# Redesigning a minibinder for adenosylcobinamide kinase

Our target was bacterial adenosylcobinamide kinase.

Target sequence: MGKRLIFLLGGARSGKSAYAEQWARDHGREVLFVATAQASDDEMAARIAHHRATRPDHWATLEVPLRVGEAILNYGGGYDTLLLDCITLLAANALLTLPEDCTQEQSDAVILDEIEGLLRAYAASDATWLIVSNEVGMGIVPMSALGRFYRDSLGRANQRLARAADEVLLLVAGLPWRLKPANER

Starting binder: RSSREERQILRRMLLAFADFLNDDDFEPEDDDDGGINPEEIFREFKQYLKKFFPKLYRDYFLN

Predicted structure:
């Protein structure tokens, strides 16, 4: 059983999703695409429809914004490769379940609970997983407190995923930089 | 605008920002002089909103 957890990080326009999709095309026989975007309004719904249209037609798709690990377990088998796109939206979805007066600690807890759910599902899976996320630790965010909670919680989620992953790639200008090589001791 | 409406706009902004961060394809317009502004990511996000979230752009920046 040669399954691997591959964690891909990058900024906006880094090529991270394109790299993950190409990897899945090149190495996956039966791919499950897990999309975490949620149609919260008409504008986001249009974005989701566009993203669906650009994916290969033959890939199975699981569209699930929350409790993603549980949903993957319930989906069952039938794939050798899972591509999750993305932790960035999953973290936003999770944070937004909290009331406006939430704390950083509550933000961390709800987001890390989603990550631990994913890792339990991975442990039970025979498939290779590619998980896509963003590095935003030095970026400017558009919100005051909410944006800061999001940035810091996503950073912690990324640290947890990087620790669990067999391989970590940072995508810069479409080129992968291996932060954690495969089979590293 | 009401406190509730402002909170909904900020929630929409967070989701749009997450979508922007995840996008690989958007090509923002550069400054006229070709220089790099330290706040470049925010300018790019603003252009992204104009293109893909025009109602949110108006609600956040113009109202």
């Amino acid at each position: 059983m040669g399954k691997r957890l591959i964690f891909l990080l990058g900024g906006a326009r880094s090529g991270k999703s394109a790299y993950a999709e190409q990897w899945a095309r090149d190495h996956g026989r039966e791919v499950l695409f897990v999309a975490t975007a949620q149609a919260s309004d008409d504008e986001m719904a249009a974005r989701i429809a566009h993203h669906r249209a650009t994916r290969p037609d033959h890939w199975a798709t699981l569209e699930v914004p929350l409790r993603v690990g549980e949903a993957i377990l319930n989906y069952g088998g039938g794939y050798d490769t899972l591509l999750l796109d993305c932790i960035t939206l999953l973290a936003a979805n999770a944070l937004l379940t909290l009331p406006e007066d939430c704390t950083q600690e509550q933000s961390d807890a709800v987001i890390l609970d989603e990550i631990e759910g994913l890792l339990r599902a991975y442990a039970a899976s025979d498939a290779t997983w590619l998980i896509v996320s963003n590095e935003v630790g030095m970026g400017i965010v558009p919100m005051s407190a909410l944006g800061r909670f999001y940035r810091d919680s996503l950073g912690r989620a990324n640290q947890r995923l990087a620790r669990a992953a067999d391989e970590v790639l940072l995508l810069v200008a479409g080129l992968p930089w291996r932060l954690k090589p495969a089979n590293e001791r | 605008r009401s406190s509730r409406e402002e909170r909904q706009i900020l929630r929409r902004m967070l989701l749009a920002f997450a979508d922007f961060l995840n996008d690989d394809d958007f090509e923002p317009e550069d400054d006229d002089d070709g220089g790099i502004n330290p706040e470049e990511i925010f300018r790019e996000f603003k252009q992204y909103l104009k293109k893909f979230f025009p109602k949110l752009y108006r609600d956040y920046f113009l109202n």

Every structure and binding outcome here came from computation, and none was measured.

## The first helix and its acidic loop

We began with L21->T, D23->A, P28->E and P38->F. Binder L21 had nestled against target T88, N134 and V136, D23 paired with target R47, P28 rested on target R13, and P38 grazed target I140. Predicted binding was weaker, so the starting design remained the current lead. T21 kept only the N134 packing and A23 lost the salt bridge, either of which may have mattered.

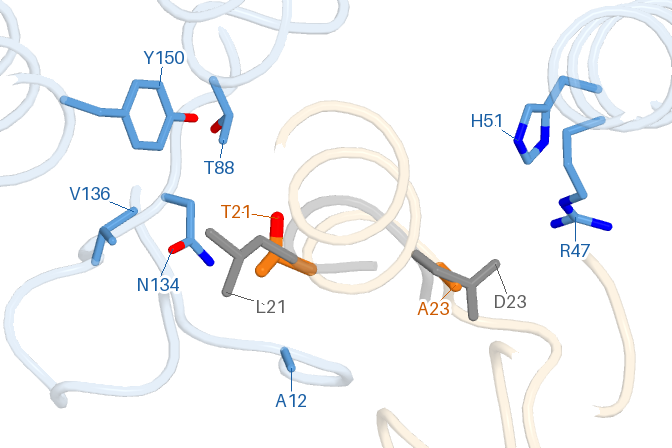
L21->T and D23->A near target R47, T88 and N134, with old side chains gray, new ones orange and target residues blue. The close-ups each come from a single predicted structure, whose polar contacts are dashed; the text follows the consensus of the predictions, so the two can differ.

Next came A18->I, D19->N, D23->G and E39->D. Binder A18 had sat against target T88 and L89, both aspartates paired with target R47, and E39 brushed target I140. This mutant was far less likely to bind, by the model. No reliable pose emerged, but crowding by isoleucine and lost charge pairing were plausible causes.

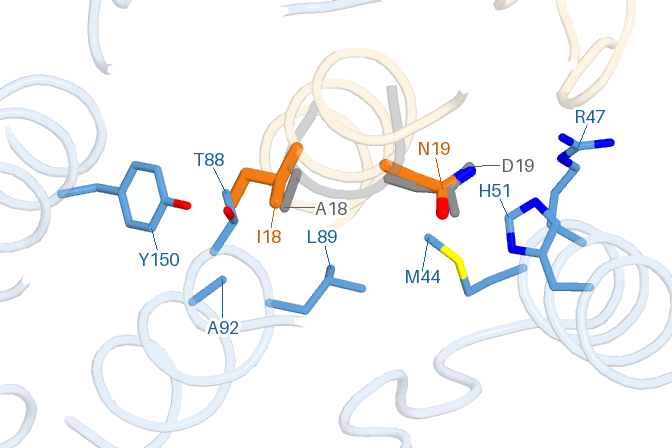
A18->I and D19->N near target R47, H51, T88 and L89.

R7->K altered a residue lying against target E100. Predicted binding hardly moved, and arginine stayed. Lysine formed a salt bridge with E100, suggesting that either positive side chain suited the spot.

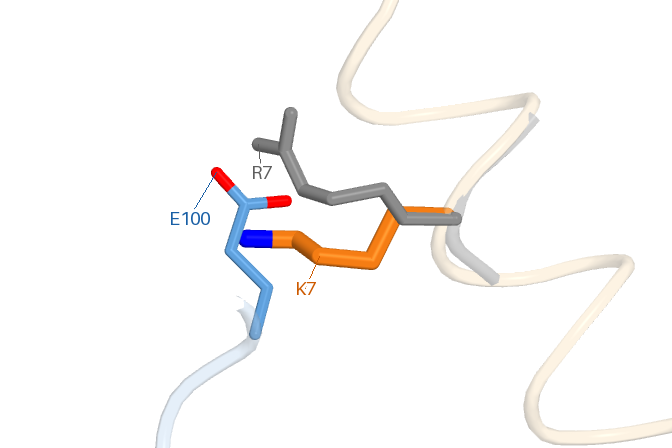
R7->K beside target E100.

Then we had L10->F and F20->L. Binder L10 had skimmed target M143 and L146, while F20 leaned on target A12. The pair was predicted to impair binding. F10 packed against target L96, M143 and L146, but L20 nearly left A12, and binder L14 and L15 lost some packing. Those losses apparently outweighed the gain.

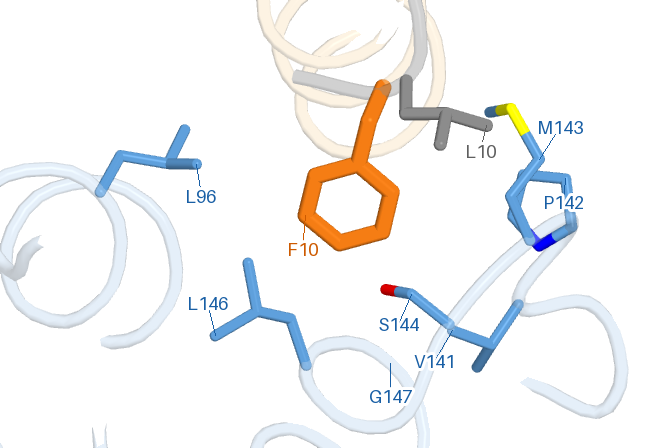
L10->F near target L96, M143 and L146.

Another mutant combined R7->V, L10->R, L15->S and L21->Y. On the target, the old residues had respectively met E100, grazed M143, covered A92 and L96, and fitted against T88, N134 and V136. Predicted binding was much weaker. With no trustworthy pose, we could only suspect that serine removed hydrophobic packing or that tyrosine was too bulky.

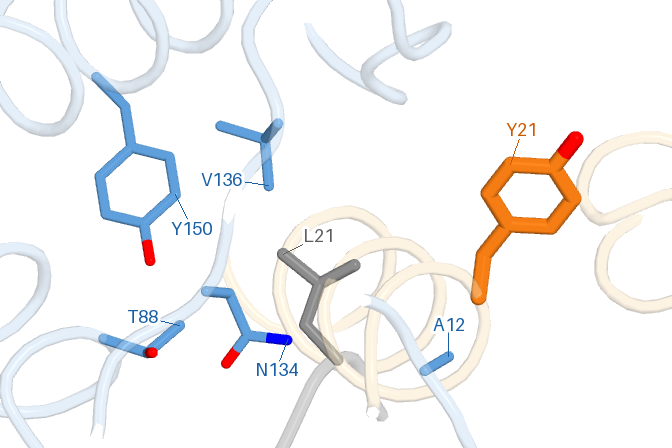
L21->Y, laid onto the earlier design's pose, near target T88, N134 and V136.

What about L14->F with E39->G? Binder L14 had occupied the target patch of A92, L96, L146 and Y150, while E39 scarcely reached target I140. The mutant was predicted to bind about as well and was not kept. The ring traded L146 for target L95, so this patch seemed to accept a larger hydrophobic group without rewarding it.

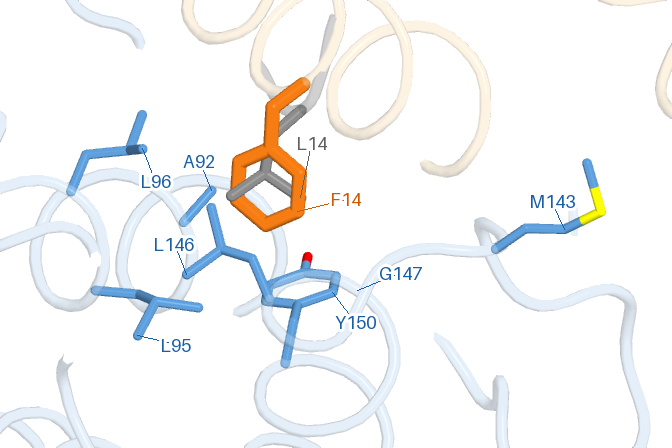
L14->F among target A92, L95, L96 and Y150.

R11->V and D19->L replaced polar contacts: R11 had hydrogen-bonded to the backbone of target L96, and D19 had engaged target R47 and H51. Predicted binding was essentially unchanged, and the current lead stood. V11 still touched L96, and L19 settled against target M44, R47 and L89. Hydrophobic packing probably made up for the lost bonds.

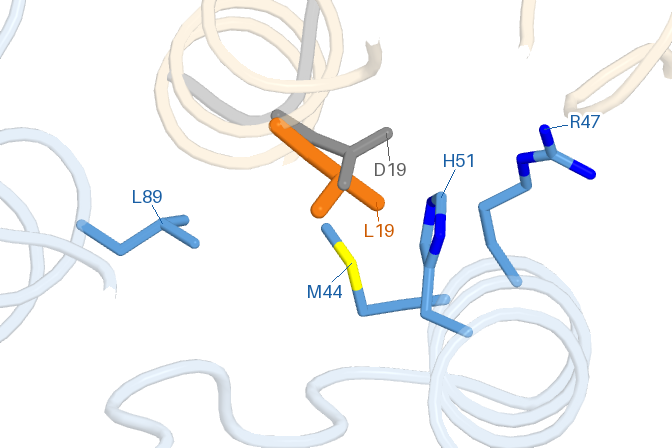
D19->L near target M44, R47, H51 and L89.

R7->L, F17->L, L21->F and F53->L arrived together. Binder R7 had touched target E100, F17 target V141 and P142, L21 the target site around N134, and F53 target E43, M44 and R47. The combination was predicted to bind far worse. It could not be placed with confidence; a ring at binder position 21 was again a suspect, though never tested alone.

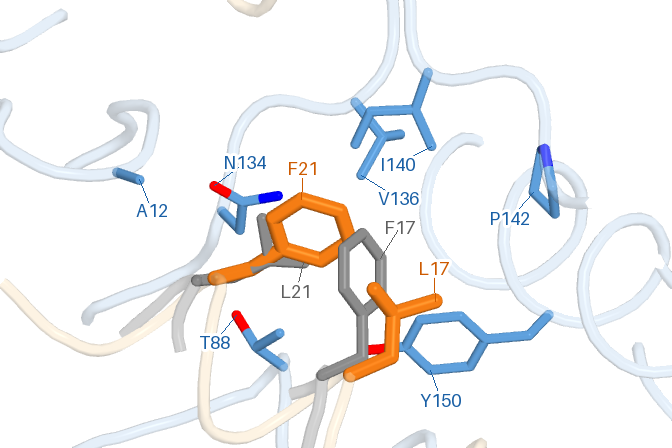
L21->F and F17->L near target N134, V136, I140 and P142.

## Around the target's R47 helix and the binder's long loop

F52->R replaced a ring that lay against target R47. Binding was predicted to weaken. The new arginine still touched R47, putting positive charges side by side, and repulsion was the likely cost.

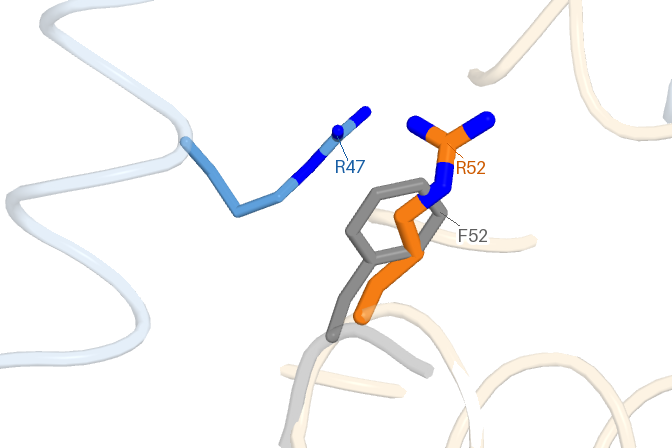
F52->R beside target R47.

I36->E changed a loop residue that had no lasting contact with the target. This mutant was predicted to bind more tightly and became the current lead. Glutamate made no lasting contact either, so the interface did not explain the gain.

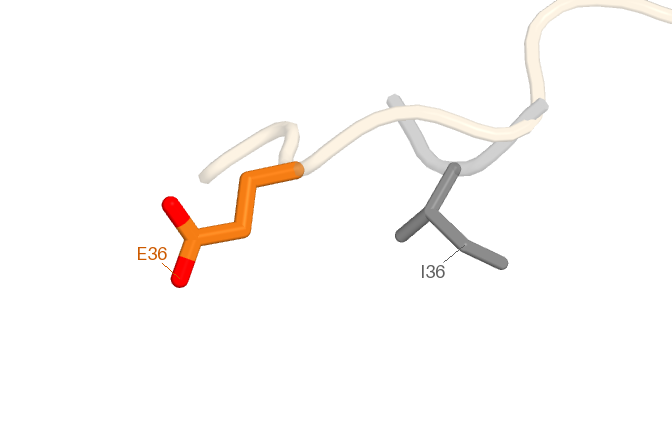
I36->E, with the old binder laid onto the new pose and no target residue near enough to draw.

Onto that background went A16->L, D23->E, F53->V and K55->R. Binder A16 had grazed target M44, D23 held target R13 and R47, F53 covered target E43, M44 and R47, and the K55 backbone bonded to target E43. Predicted binding fell sharply. E23 preserved the aspartate's contacts, but V53 reached only E43, and binder positions 55 and 56 lost their backbone bonds to it. Loosening this edge probably contributed.

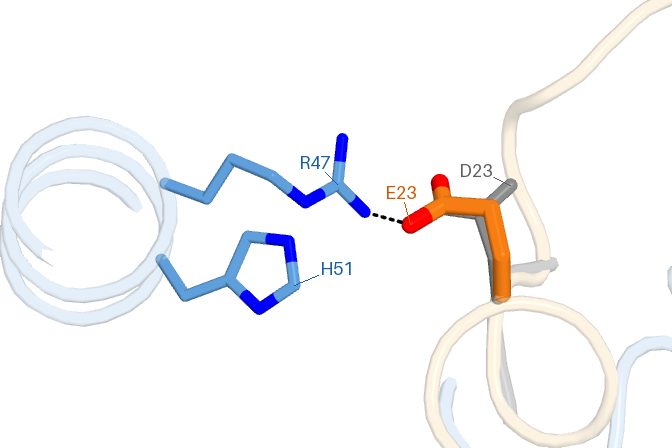
D23->E near target R47 and H51.

The next mutant carried D19->M, D33->G, F42->A and E44->N. Binder D19 and E44 had formed salt bridges with target R47 and R13, respectively; F42 skimmed target P142 and M143, and D33 had no steady partner. These mutations were predicted to improve binding, and all joined the current lead. M19 packed against target M44, R47 and L89, while binder D23 and D25 gained hydrogen bonds to target H51 and H50. Methionine plausibly suited this partly oily site, but leucine had made similar contacts without a net gain, so the credit remained uncertain.

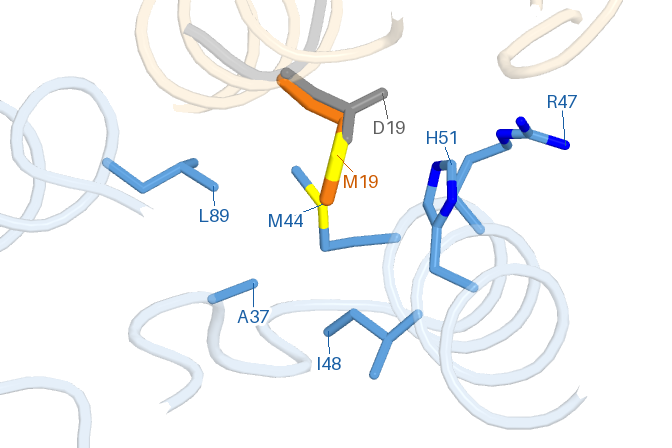
D19->M among target M44, R47, H51 and L89.

F17->E and L56->D followed. Binder F17 now rested on target V141, and the L56 backbone bonded to target E43. By the model, binding became much less likely. There was no dependable pose to inspect, but a charge facing a hydrophobic loop, or another near E43, could have been costly.

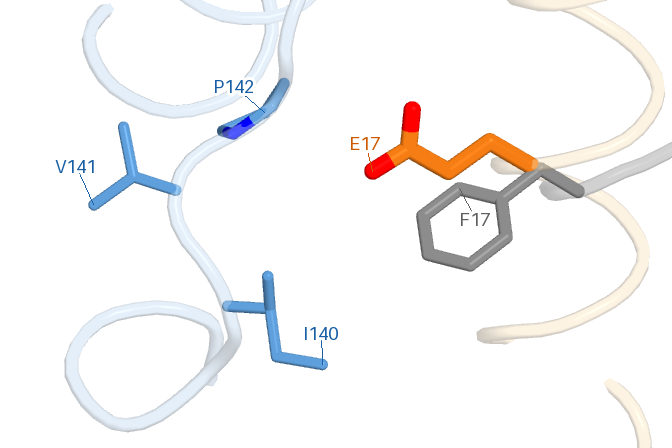
F17->E near target I140, V141 and P142.

## The target's G15 loop and the flanking surfaces

We then saw D24->V with P38->L. Binder D24 had hydrogen-bonded to the backbone of target K16 and S17 and paired with that lysine's charge; P38 lightly touched target M138 and I140. The mutant was predicted to bind more weakly. L38 gained packing along target M138 to I140, but V24 merely brushed S17. Valine's side chain cannot accept hydrogen bonds, which probably explained the loss.

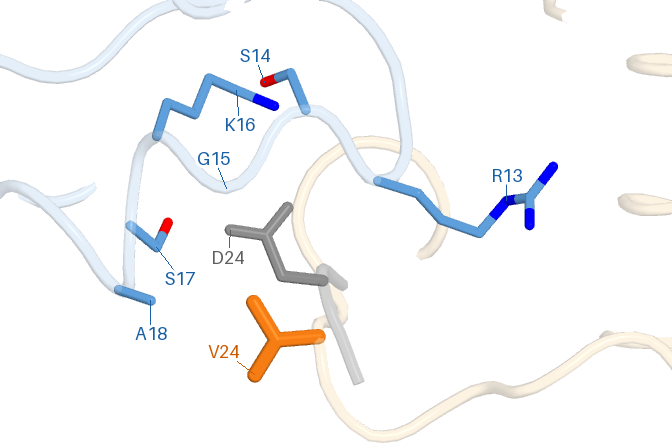
D24->V beside target G15, K16 and S17.

Y48->D changed a second-helix residue that by now only grazed target R47. It was predicted to impair binding severely. D48 found no steady partner, and binder D23 and D25 lost their bonds to target H51 and H50. Perhaps tyrosine had supported the binder's own shape, since its slight target contact could hardly explain so much.

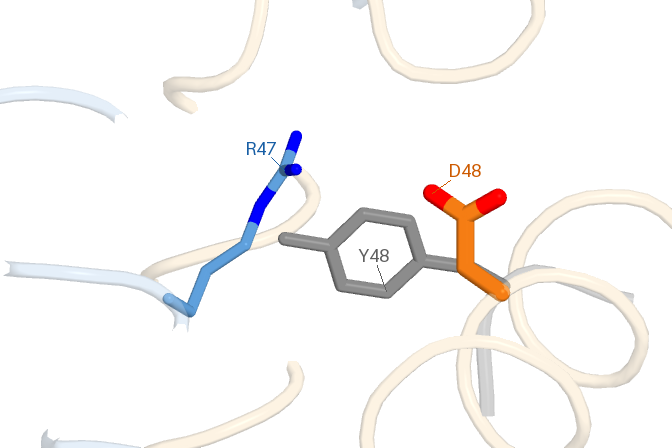
Y48->D near target R47.

Then came R11->Y, L15->I, F53->H and P54->Y. Binder R11 and L15 had contacted target L96, F53 spanned target E43, M44 and R47, and P54 brushed target E43. This design was predicted to bind worse. Y11 and I15 broadened their packing, but the arginine's hydrogen bond vanished, H53 kept only M44, and binder L56 released E43. As with valine, replacing F53 may have loosened that edge.

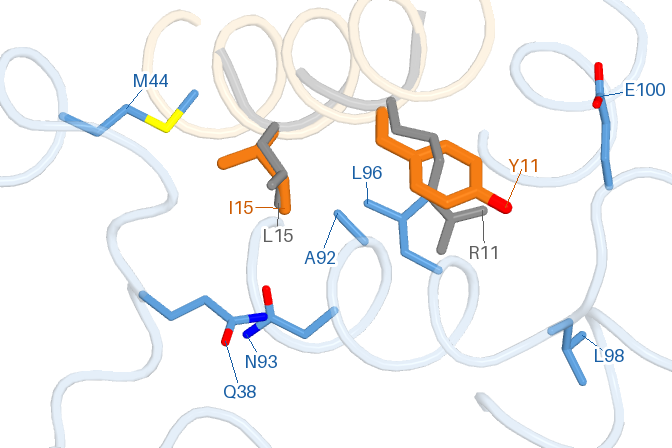
L15->I and R11->Y near target M44, A92 and L96.

R7->Y and D24->E altered residues that had formed salt bridges with target E100 and K16, respectively. Predicted binding was stronger, making this the current lead. Y7 lay against target E100 and L146, and E24 hydrogen-bonded along the target backbone from G15 to A18. Both salt bridges were gone, so glutamate's longer reach, tyrosine's packing, or both presumably more than compensated.

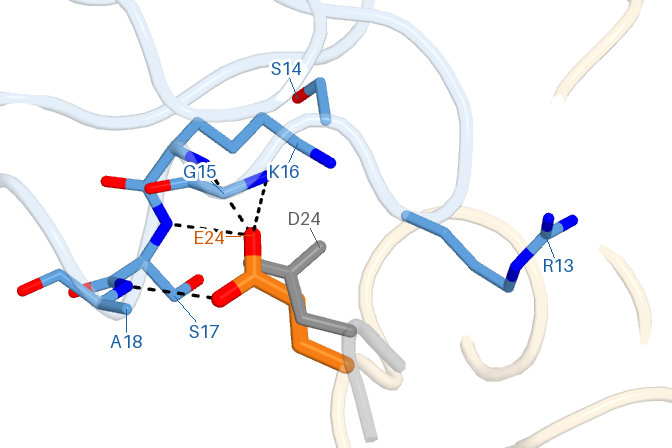
D24->E beside target G15, K16, S17 and A18.

S2->T accompanied F17->Y. Binder S2 had no stable target contact, and F17 now lay on target I140. Predicted binding stayed about level, and neither mutation was adopted. T2 remained unengaged and Y17 kept the I140 contact, suggesting that the added hydroxyl was tolerated.

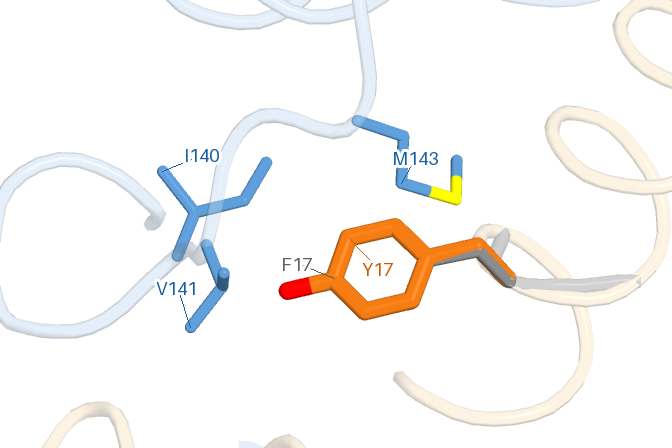
F17->Y near target I140, V141 and M143.

## The whole interface

The best design carried R7->Y, D19->M, D24->E, D33->G, I36->E, F42->A and E44->N. It was predicted to bind far more tightly than the starting binder, with a confidently modelled interface.

Final sequence: RSSREEYQILRRMLLAFAMFLNDEDFEPEDDDGGGENPEEIARNFKQYLKKFFPKLYRDYFLN

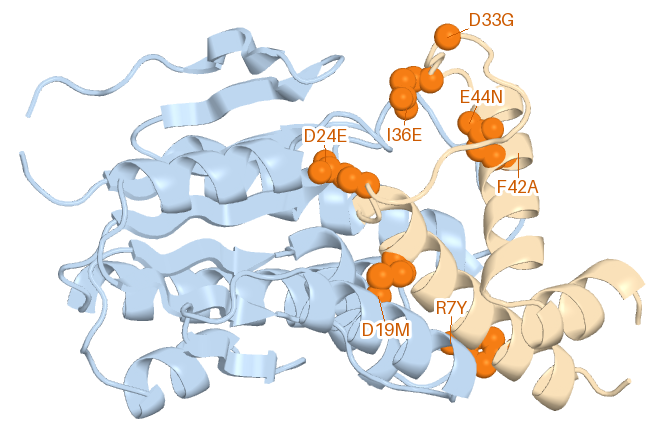
The final complex, with the target pale blue, the binder pale orange and side chains that differ from the start as orange spheres.

So what did this target want? The predictions favored a hydrophobic face on the binder's first helix: L14 and L15 against target L96, an aromatic ring at position 17, and methionine at 19 against target M44, R47 and L89. Small A18 and medium-sized L21 completed that binder face, although they were only ever changed alongside other residues. Tyrosine fitted binder position 7, and R11 anchored to the target backbone.

In the binder's loop, the predictions favored acids: D23 facing target R47 and H51, glutamate at 24 reaching the backbone of target G15 to A18, and, for unclear reasons, glutamate at 36. Near the target's R47 helix, they favored keeping the binder's aromatic Y48, F52 and F53.

The clearest things to avoid, by the model, were aspartate at binder position 48 and arginine at 52. Combined mutants also cautioned against bulk at 18, rings at 21, charge at 17, losing the acid at 23 or 24, and smaller side chains at 20 or 53.